# Shaping a nanobody against a Methylobacterium Hpt domain

A methionine stood out on the helical face of the target, an Hpt domain-containing protein from an unclassified Methylobacterium. In the starting complex, its flexible, nonpolar side chain met the nanobody's CDR1, CDR3 and framework at once. All structures and binding outcomes described here were computed predictions, not measurements.

Target sequence: MPDRPSSEEVSLQAVEDHPIYDSDTLAELEVMFGRSHLMDLLSRLKVEIGSRLNGSASDRATLGHDAHTLLSVSGSLGFTDLSRRCFEIERACLRGEDLAAPLHAARMAAAGAIRAITDLETQG

Starting nanobody: QVQLQESGGGLVQAGGSLRLSCAASGSISSINARGWYRQAPGKEREFVAGILNGLATVYADSVKGRFTISRDNDTVYLQMNSLKPEDTAVYYCAALQLSRGGGPDPKAYWGQGTQVTVSS

Numbering runs sequentially along each chain and follows no antibody scheme. The methionine, target Met32, lay against binder Ala33, Tyr37 and Leu96. Beside it, target Phe33, His37, Leu41 and Leu77 formed a largely hydrophobic patch under binder Phe47, Leu52 and Val58. Target Ser72, Val73 and Ser76 lay near CDR2, while Thr25 and Glu28 faced CDR3.

## 1. Gly54Ser

Binder Gly54, in CDR2, only grazed target Ser72 and Ser76. Replacing it with serine brought a large predicted gain over the starting nanobody, and this design became the current lead.

Ser54 rested against target Ser72 and Val73 and hydrogen-bonded to Ser76. A short hydroxyl side chain probably suited this serine-rich stretch because it offered a polar partner while needing little room.

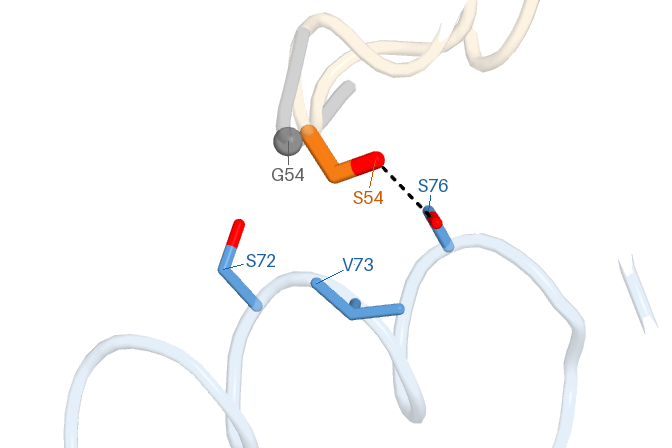
Gly54Ser beside target Ser72, Val73 and Ser76, with the old residue in gray, the new one in orange and the target's residues in blue. The close-ups each come from a single predicted structure, whose polar contacts are dashed; the text goes by what most predictions agree on, which may be fewer bonds.

## 2. Thr57Tyr and Val58Leu

In CDR2, the backbone of Thr57 hydrogen-bonded to target Arg44, and Val58 sat against target Phe33, His37 and Leu41. Mutating both caused a large predicted loss relative to the current lead.

Tyr57 made no lasting contact, and Leu58 no longer reached target Leu41. Binder Ser54 also lost its contacts, although its neighbors Asn53 and Leu55 picked up target Ser76 and Val73, respectively. The larger side chains may have reseated the loop.

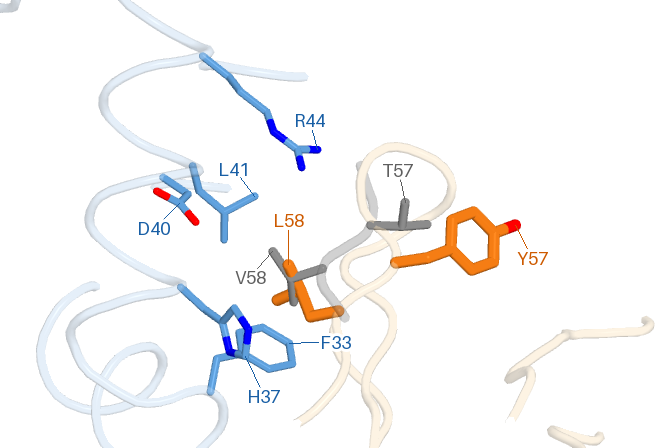
Val58Leu and Thr57Tyr with target Phe33, His37, Leu41 and Arg44.

## 3. Ile51Val and Tyr59Val

Ile51 and Tyr59, both in CDR2, brushed target Phe33 and His37, respectively. With valine at both positions, the predicted loss was large.

Neither valine held a contact. Binder Ser54 slipped off target Val73, while Asn53 gained a hydrogen bond to target Ser76. These modest changes hardly explained the outcome, though the original residues may have supported the shape of CDR2.

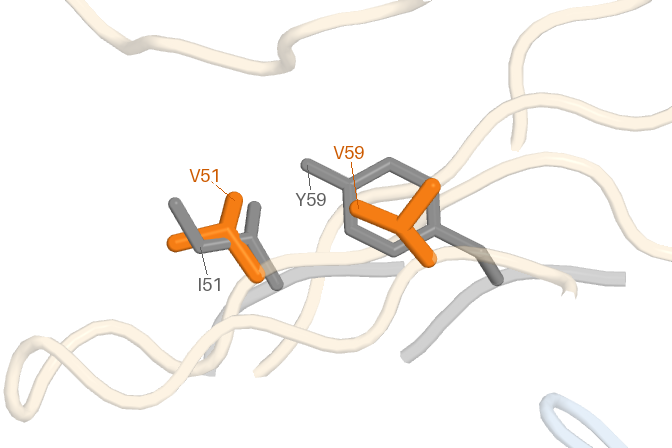
Ile51Val and Tyr59Val, with no target residue near enough to be drawn.

## 4. Ser54Arg, Ala94Asn, Leu96Ala and Pro106Ala

Binder Ser54 engaged target Ser72, Val73 and Ser76. In CDR3, Ala94 skimmed target Met32, Leu96 lay against Glu28 and Leu29, and Pro106 met Glu28. The design suffered a large predicted loss.

It could not be placed reliably on the target, so its contacts were unknown. Arginine may have crowded the serine-rich stretch while the alanines removed nonpolar surface, but no single mutation could be blamed.

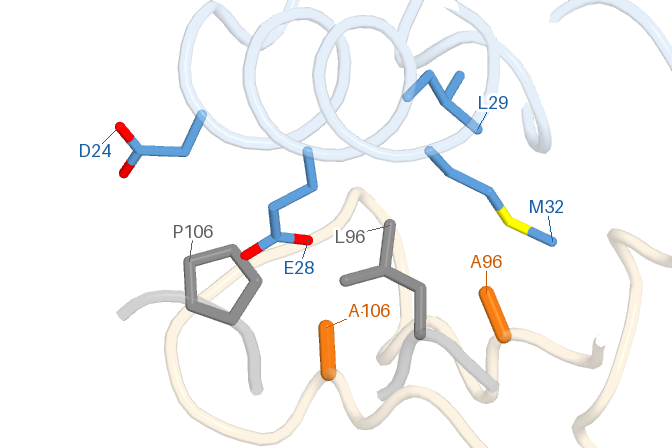
Leu96Ala and Pro106Ala with target Asp24, Glu28, Leu29 and Met32.

## 5. Gly35Tyr, Gly50Lys, Ala56Trp and Leu96Trp

Binder Gly35, Gly50 and Ala56 made glancing contact with target Met32, Phe33 and Leu41, respectively, and Leu96 met target Glu28 and Leu29. A large predicted loss followed.

No dependable binding arrangement emerged. Every mutation added bulk, which suggested that the small residues had been leaving room for the target's own hydrophobic side chains.

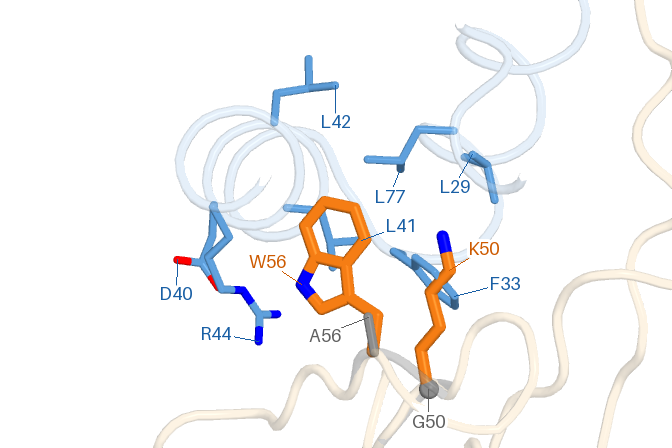
Ala56Trp and Gly50Lys, overlaid on the current lead's pose, near target Phe33, Asp40, Leu41 and Arg44.

## 6. Ala33Leu and Leu52Tyr

Ala33 in CDR1 touched target Met32, while Leu52 in CDR2 nestled among target Phe33, Leu41, Ser76 and Leu77. Enlarging both produced a large predicted loss.

The nanobody's position became uncertain. A rigid, hydroxyl-tipped tyrosine ring might have fitted poorly where leucine had sat, although crowding by the new Leu33 was also possible.

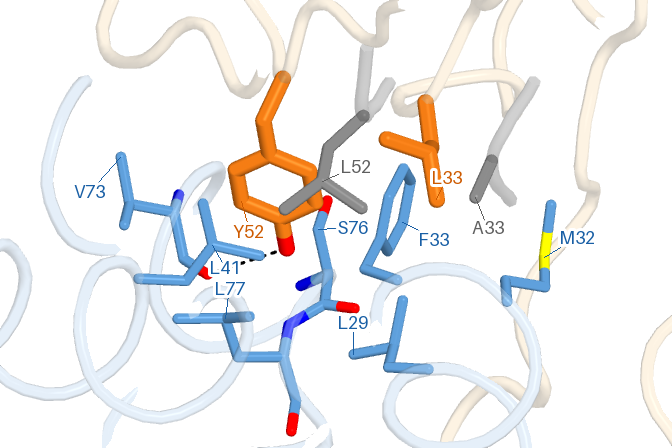
Leu52Tyr and Ala33Leu with target Met32, Phe33, Leu41, Ser76 and Leu77.

## 7. Asn53Ser and Ala108Thr

Neither Asn53 in CDR2 nor Ala108 in CDR3 had a consistent partner on the target. Together the mutations gave a predicted gain, and both were carried into the current lead.

Ser53 lightly touched target Ser72 and Ser76, and Thr108 just reached target Glu28. Small polar groups were plausible neighbors for these residues, but such faint contacts did not settle why the design improved.

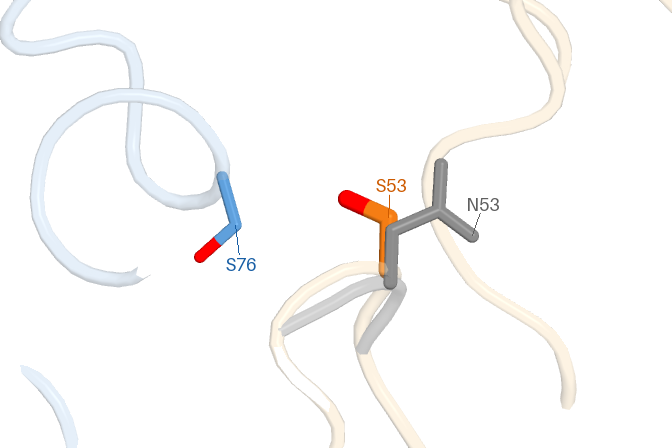
Asn53Ser beside target Ser76.

## 8. Leu98Val

Leu98, in CDR3, leaned on target Thr25. Shortening it to valine left predicted binding essentially unchanged, and the current lead kept its leucine.

Val98 only grazed the threonine. Close packing at this spot apparently contributed little.

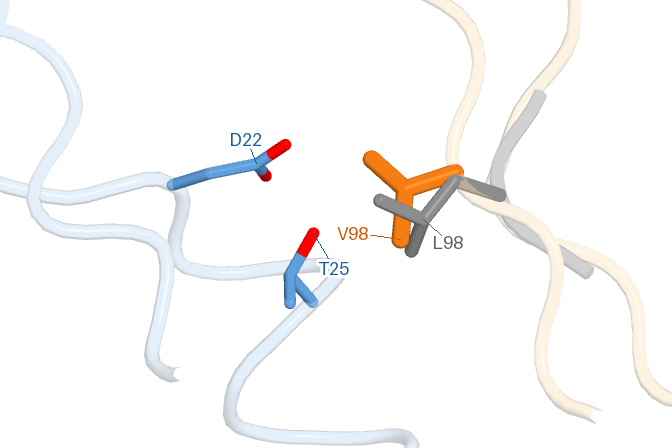
Leu98Val with target Asp22 and Thr25.

## 9. Val58Asn

Binder Val58 covered target Phe33, His37 and Leu41. Changing it alone to asparagine was enough for a large predicted loss.

The design had no trustworthy placement on the target. Asparagine is close to valine in size, so the likely problems were a polar amide facing a mostly nonpolar patch and the loss of valine's branched shape.

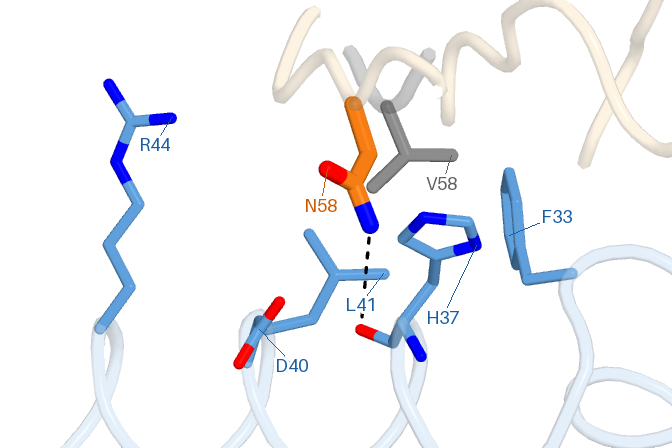
Val58Asn with target Phe33, His37, Asp40 and Leu41.

## 10. Gly35Phe and Val58Thr

Gly35 in CDR1 lay just within reach of target Met32, and Val58 occupied the patch of target Phe33, His37 and Leu41. The outcome was a large predicted loss.

Phe35 contacted target Met32 and Phe33, while Thr58 left target Phe33 and hydrogen-bonded to His37 and Asp40. However, the nanobody shifted: its Leu52 lost target Leu41, and its Ser54 lost target Ser72 and the bond to Ser76. The new interactions seemingly did not repay those they displaced.

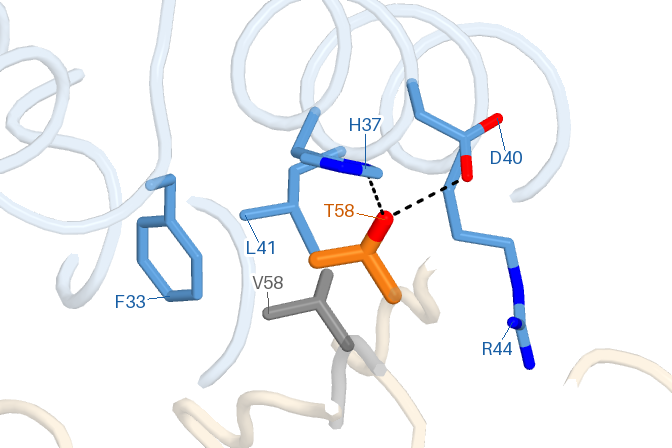
Val58Thr with target Phe33, His37, Asp40 and Leu41.

## 11. Ile28Thr, Leu55Gly, Gly101Arg and Pro106Leu

Of these binder residues, only Pro106 in CDR3 had a steady partner, target Glu28. The design delivered a predicted gain and became the current lead, with all four mutations retained.

Leu106 lay against target Asp24 as well as Glu28, while the other three positions still made no lasting contact. Even acidic side chains have nonpolar carbons that a leucine can cover. This longer reach was the most visible explanation, but Pro106Leu was never tested alone.

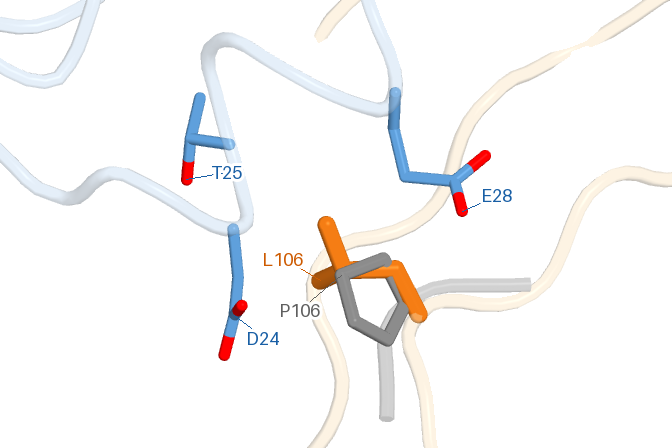
Pro106Leu with target Asp24, Thr25 and Glu28.

## 12. Ala33Phe, Arg34Leu, Leu96Asn and Leu106His

In CDR1, Ala33 touched target Met32, and Arg34 brushed target Met32 and Phe33. In CDR3, Leu96 and Leu106 together covered target Asp24, Glu28 and Leu29. These mutations led to a predicted loss.

The binder's new Phe33 contacted target Met32 and Phe33, while Leu34 had no stable partner. Asn96 hydrogen-bonded to target Glu28 and touched Met32, and His106 kept only Glu28. Meanwhile, binder Leu52 lost target Phe33, Leu41 and Ser76, a disruption that may have outweighed the additions.

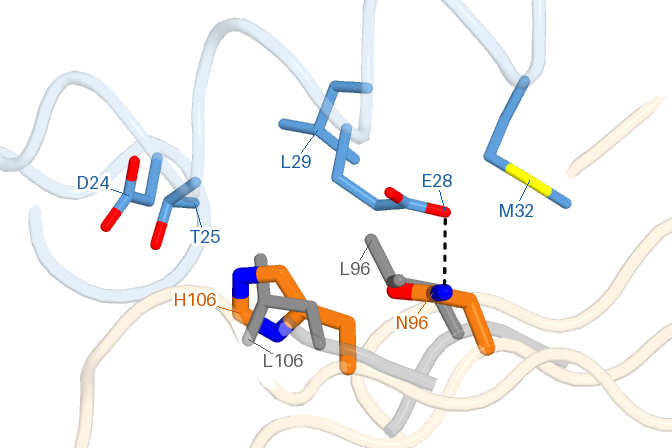
Leu96Asn and Leu106His with target Asp24, Glu28, Leu29 and Met32.

## 13. Gly50Ile and Ala94Asn

Binder Gly50 and Ala94 made marginal contact with target Phe33 and Met32, respectively. Against the current lead, this pair showed a large predicted loss.

The complex was too uncertain for contacts to be read. Both positions had also been enlarged in earlier losing designs, consistent with limited space opposite these target residues, although neither mutation was isolated.

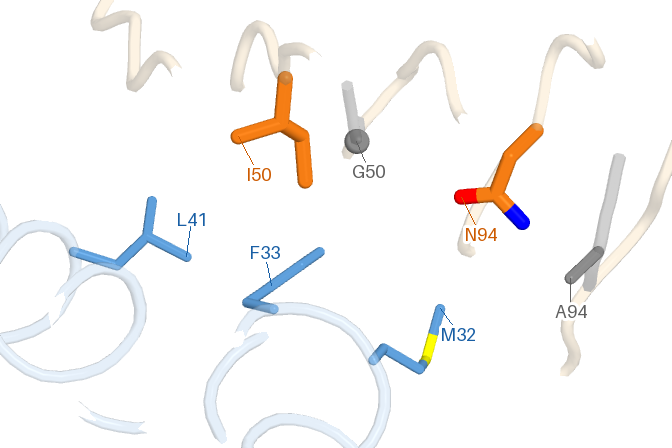
Gly50Ile and Ala94Asn with target Met32, Phe33 and Leu41.

## 14. Ile51Phe, Thr57Ile, Ala95Asn and Leu96Ile

Binder Ile51 and Ala95 skimmed target Phe33 and Met32, respectively. The Thr57 backbone bonded to target Arg44, and Leu96 met target Glu28 and Leu29. The combination ended in a large predicted loss.

Phe51 remained marginal, Ile57 lost the hydrogen bond, and Asn95 held no contact, while Ile96 added target Met32. Elsewhere, binder Asn32 lost its packing against target Ser76, Leu106 traded target Asp24 for Thr25, Thr108 bonded to target Glu28, and Ala33 reached target Phe33. As in design 2, losing the Arg44 bond may have mattered, but so many changes obscured the cause.

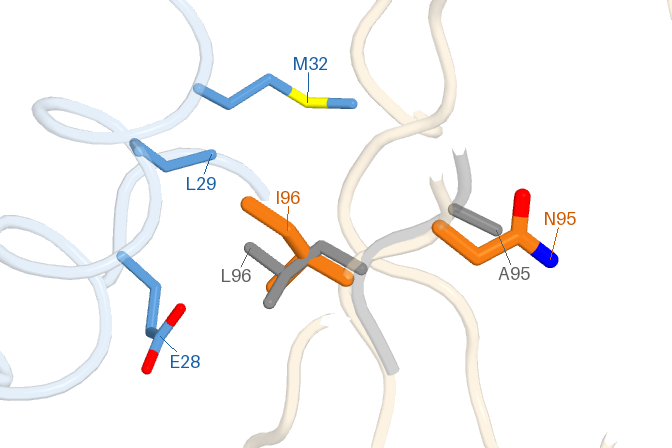
Leu96Ile and Ala95Asn with target Glu28, Leu29 and Met32.

## 15. Asn32Ser

Asn32, in CDR1, rested against target Ser76 and hydrogen-bonded to its backbone. Serine in its place gave a predicted loss.

Ser32 made no persistent contact. Although it could form hydrogen bonds, it was probably too short to span the gap that the asparagine amide had bridged.

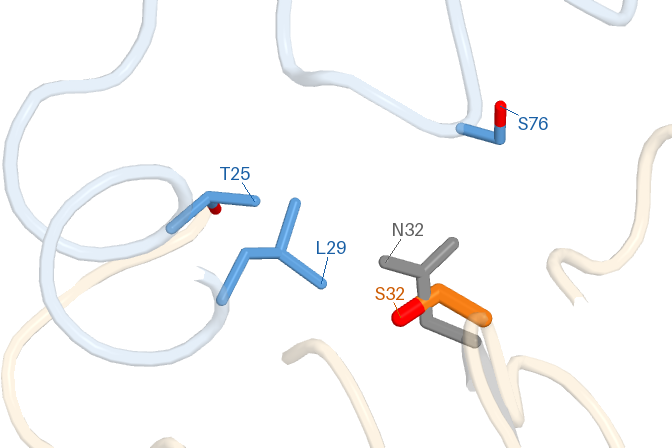
Asn32Ser with target Thr25, Leu29 and Ser76.

## 16. Tyr59Trp

Binder Tyr59 only brushed target His37. A predicted loss accompanied the change to tryptophan.

Trp59 touched the histidine just as faintly, so the contacts offered no explanation. The smaller valine had also appeared here in a losing design, hinting that tyrosine served the nanobody's own structure.

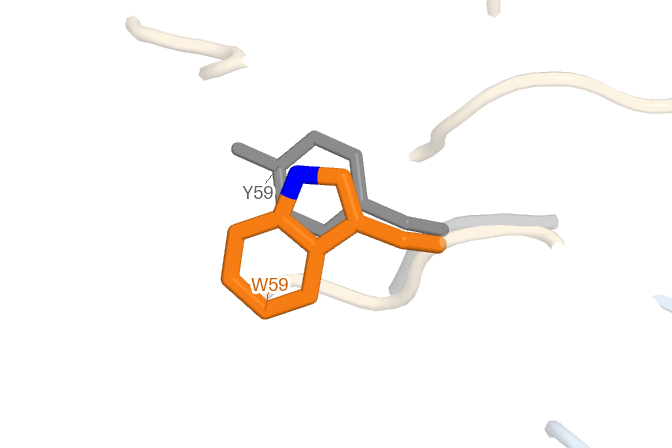
Tyr59Trp, with no target residue close enough to appear.

## 17. Ala94Pro

Ala94, at the base of CDR3, lightly touched target Met32. Proline registered a predicted loss, and the current lead stood.

Pro94 pressed more fully against the methionine, binder Ala33 reached target Phe33, and the Tyr59 backbone bonded to target His37. These added contacts did not account for a loss. Proline restricts the backbone and lacks an amide hydrogen, so it may have strained the strand leading into CDR3.

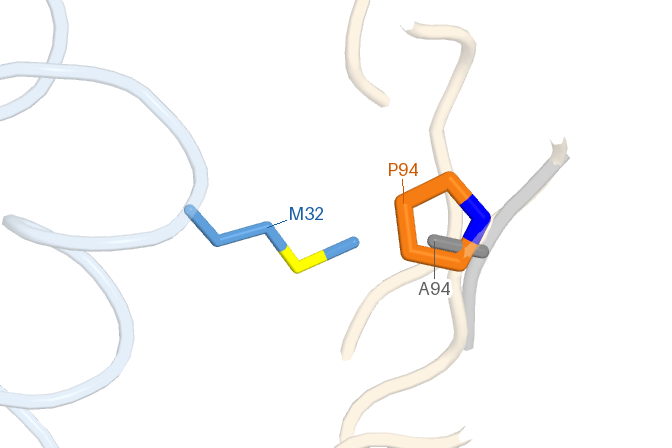
Ala94Pro beside target Met32.

## The resulting nanobody

Design 11 was the best overall, with a large predicted gain over the start and a confidently modelled interface. It carried Ile28Thr, Asn53Ser, Gly54Ser, Leu55Gly, Gly101Arg, Pro106Leu and Ala108Thr.

Final sequence: QVQLQESGGGLVQAGGSLRLSCAASGSTSSINARGWYRQAPGKEREFVAGILSSGATVYADSVKGRFTISRDNDTVYLQMNSLKPEDTAVYYCAALQLSRRGGPDLKTYWGQGTQVTVSS

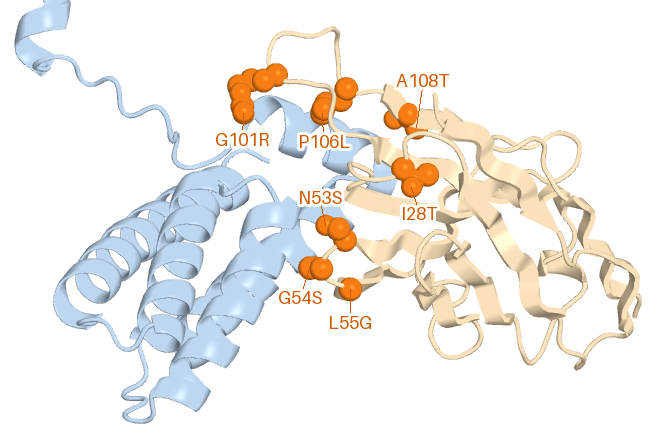
The whole final complex, with the target in pale blue, the binder in pale orange and the side chains that differ from the start as orange spheres.

## What this target wants from a binder

The predictions favored a compact hydrophobic center. Binder Leu52 and Val58, with framework Phe47, covered the patch around target Phe33, while binder Ala33 and Tyr37 held target Met32. The evidence was clearest for Val58, where asparagine alone caused a large predicted loss. The framework contacts were never varied.

Around target Ser76, the predictions favored polar side chains of suitable length: serine at binder position 54 and asparagine at 32, each supported by a single mutation. The best design also kept the backbone bond from Thr57 to target Arg44. Along target Asp24, Glu28 and Leu29, leucines at binder positions 96 and 106 were preferred, though only combined mutations tested them. Position 98 accepted either leucine or valine.

The predictions disfavored polar residues at binder position 58, proline at 94 and the replacements tried for Tyr59. Designs that added bulk at binder positions 33, 35, 50 or 56 also lost ground, always alongside other mutations. Extra contacts brought no predicted gain in designs that disturbed those of Leu52 or Ser54.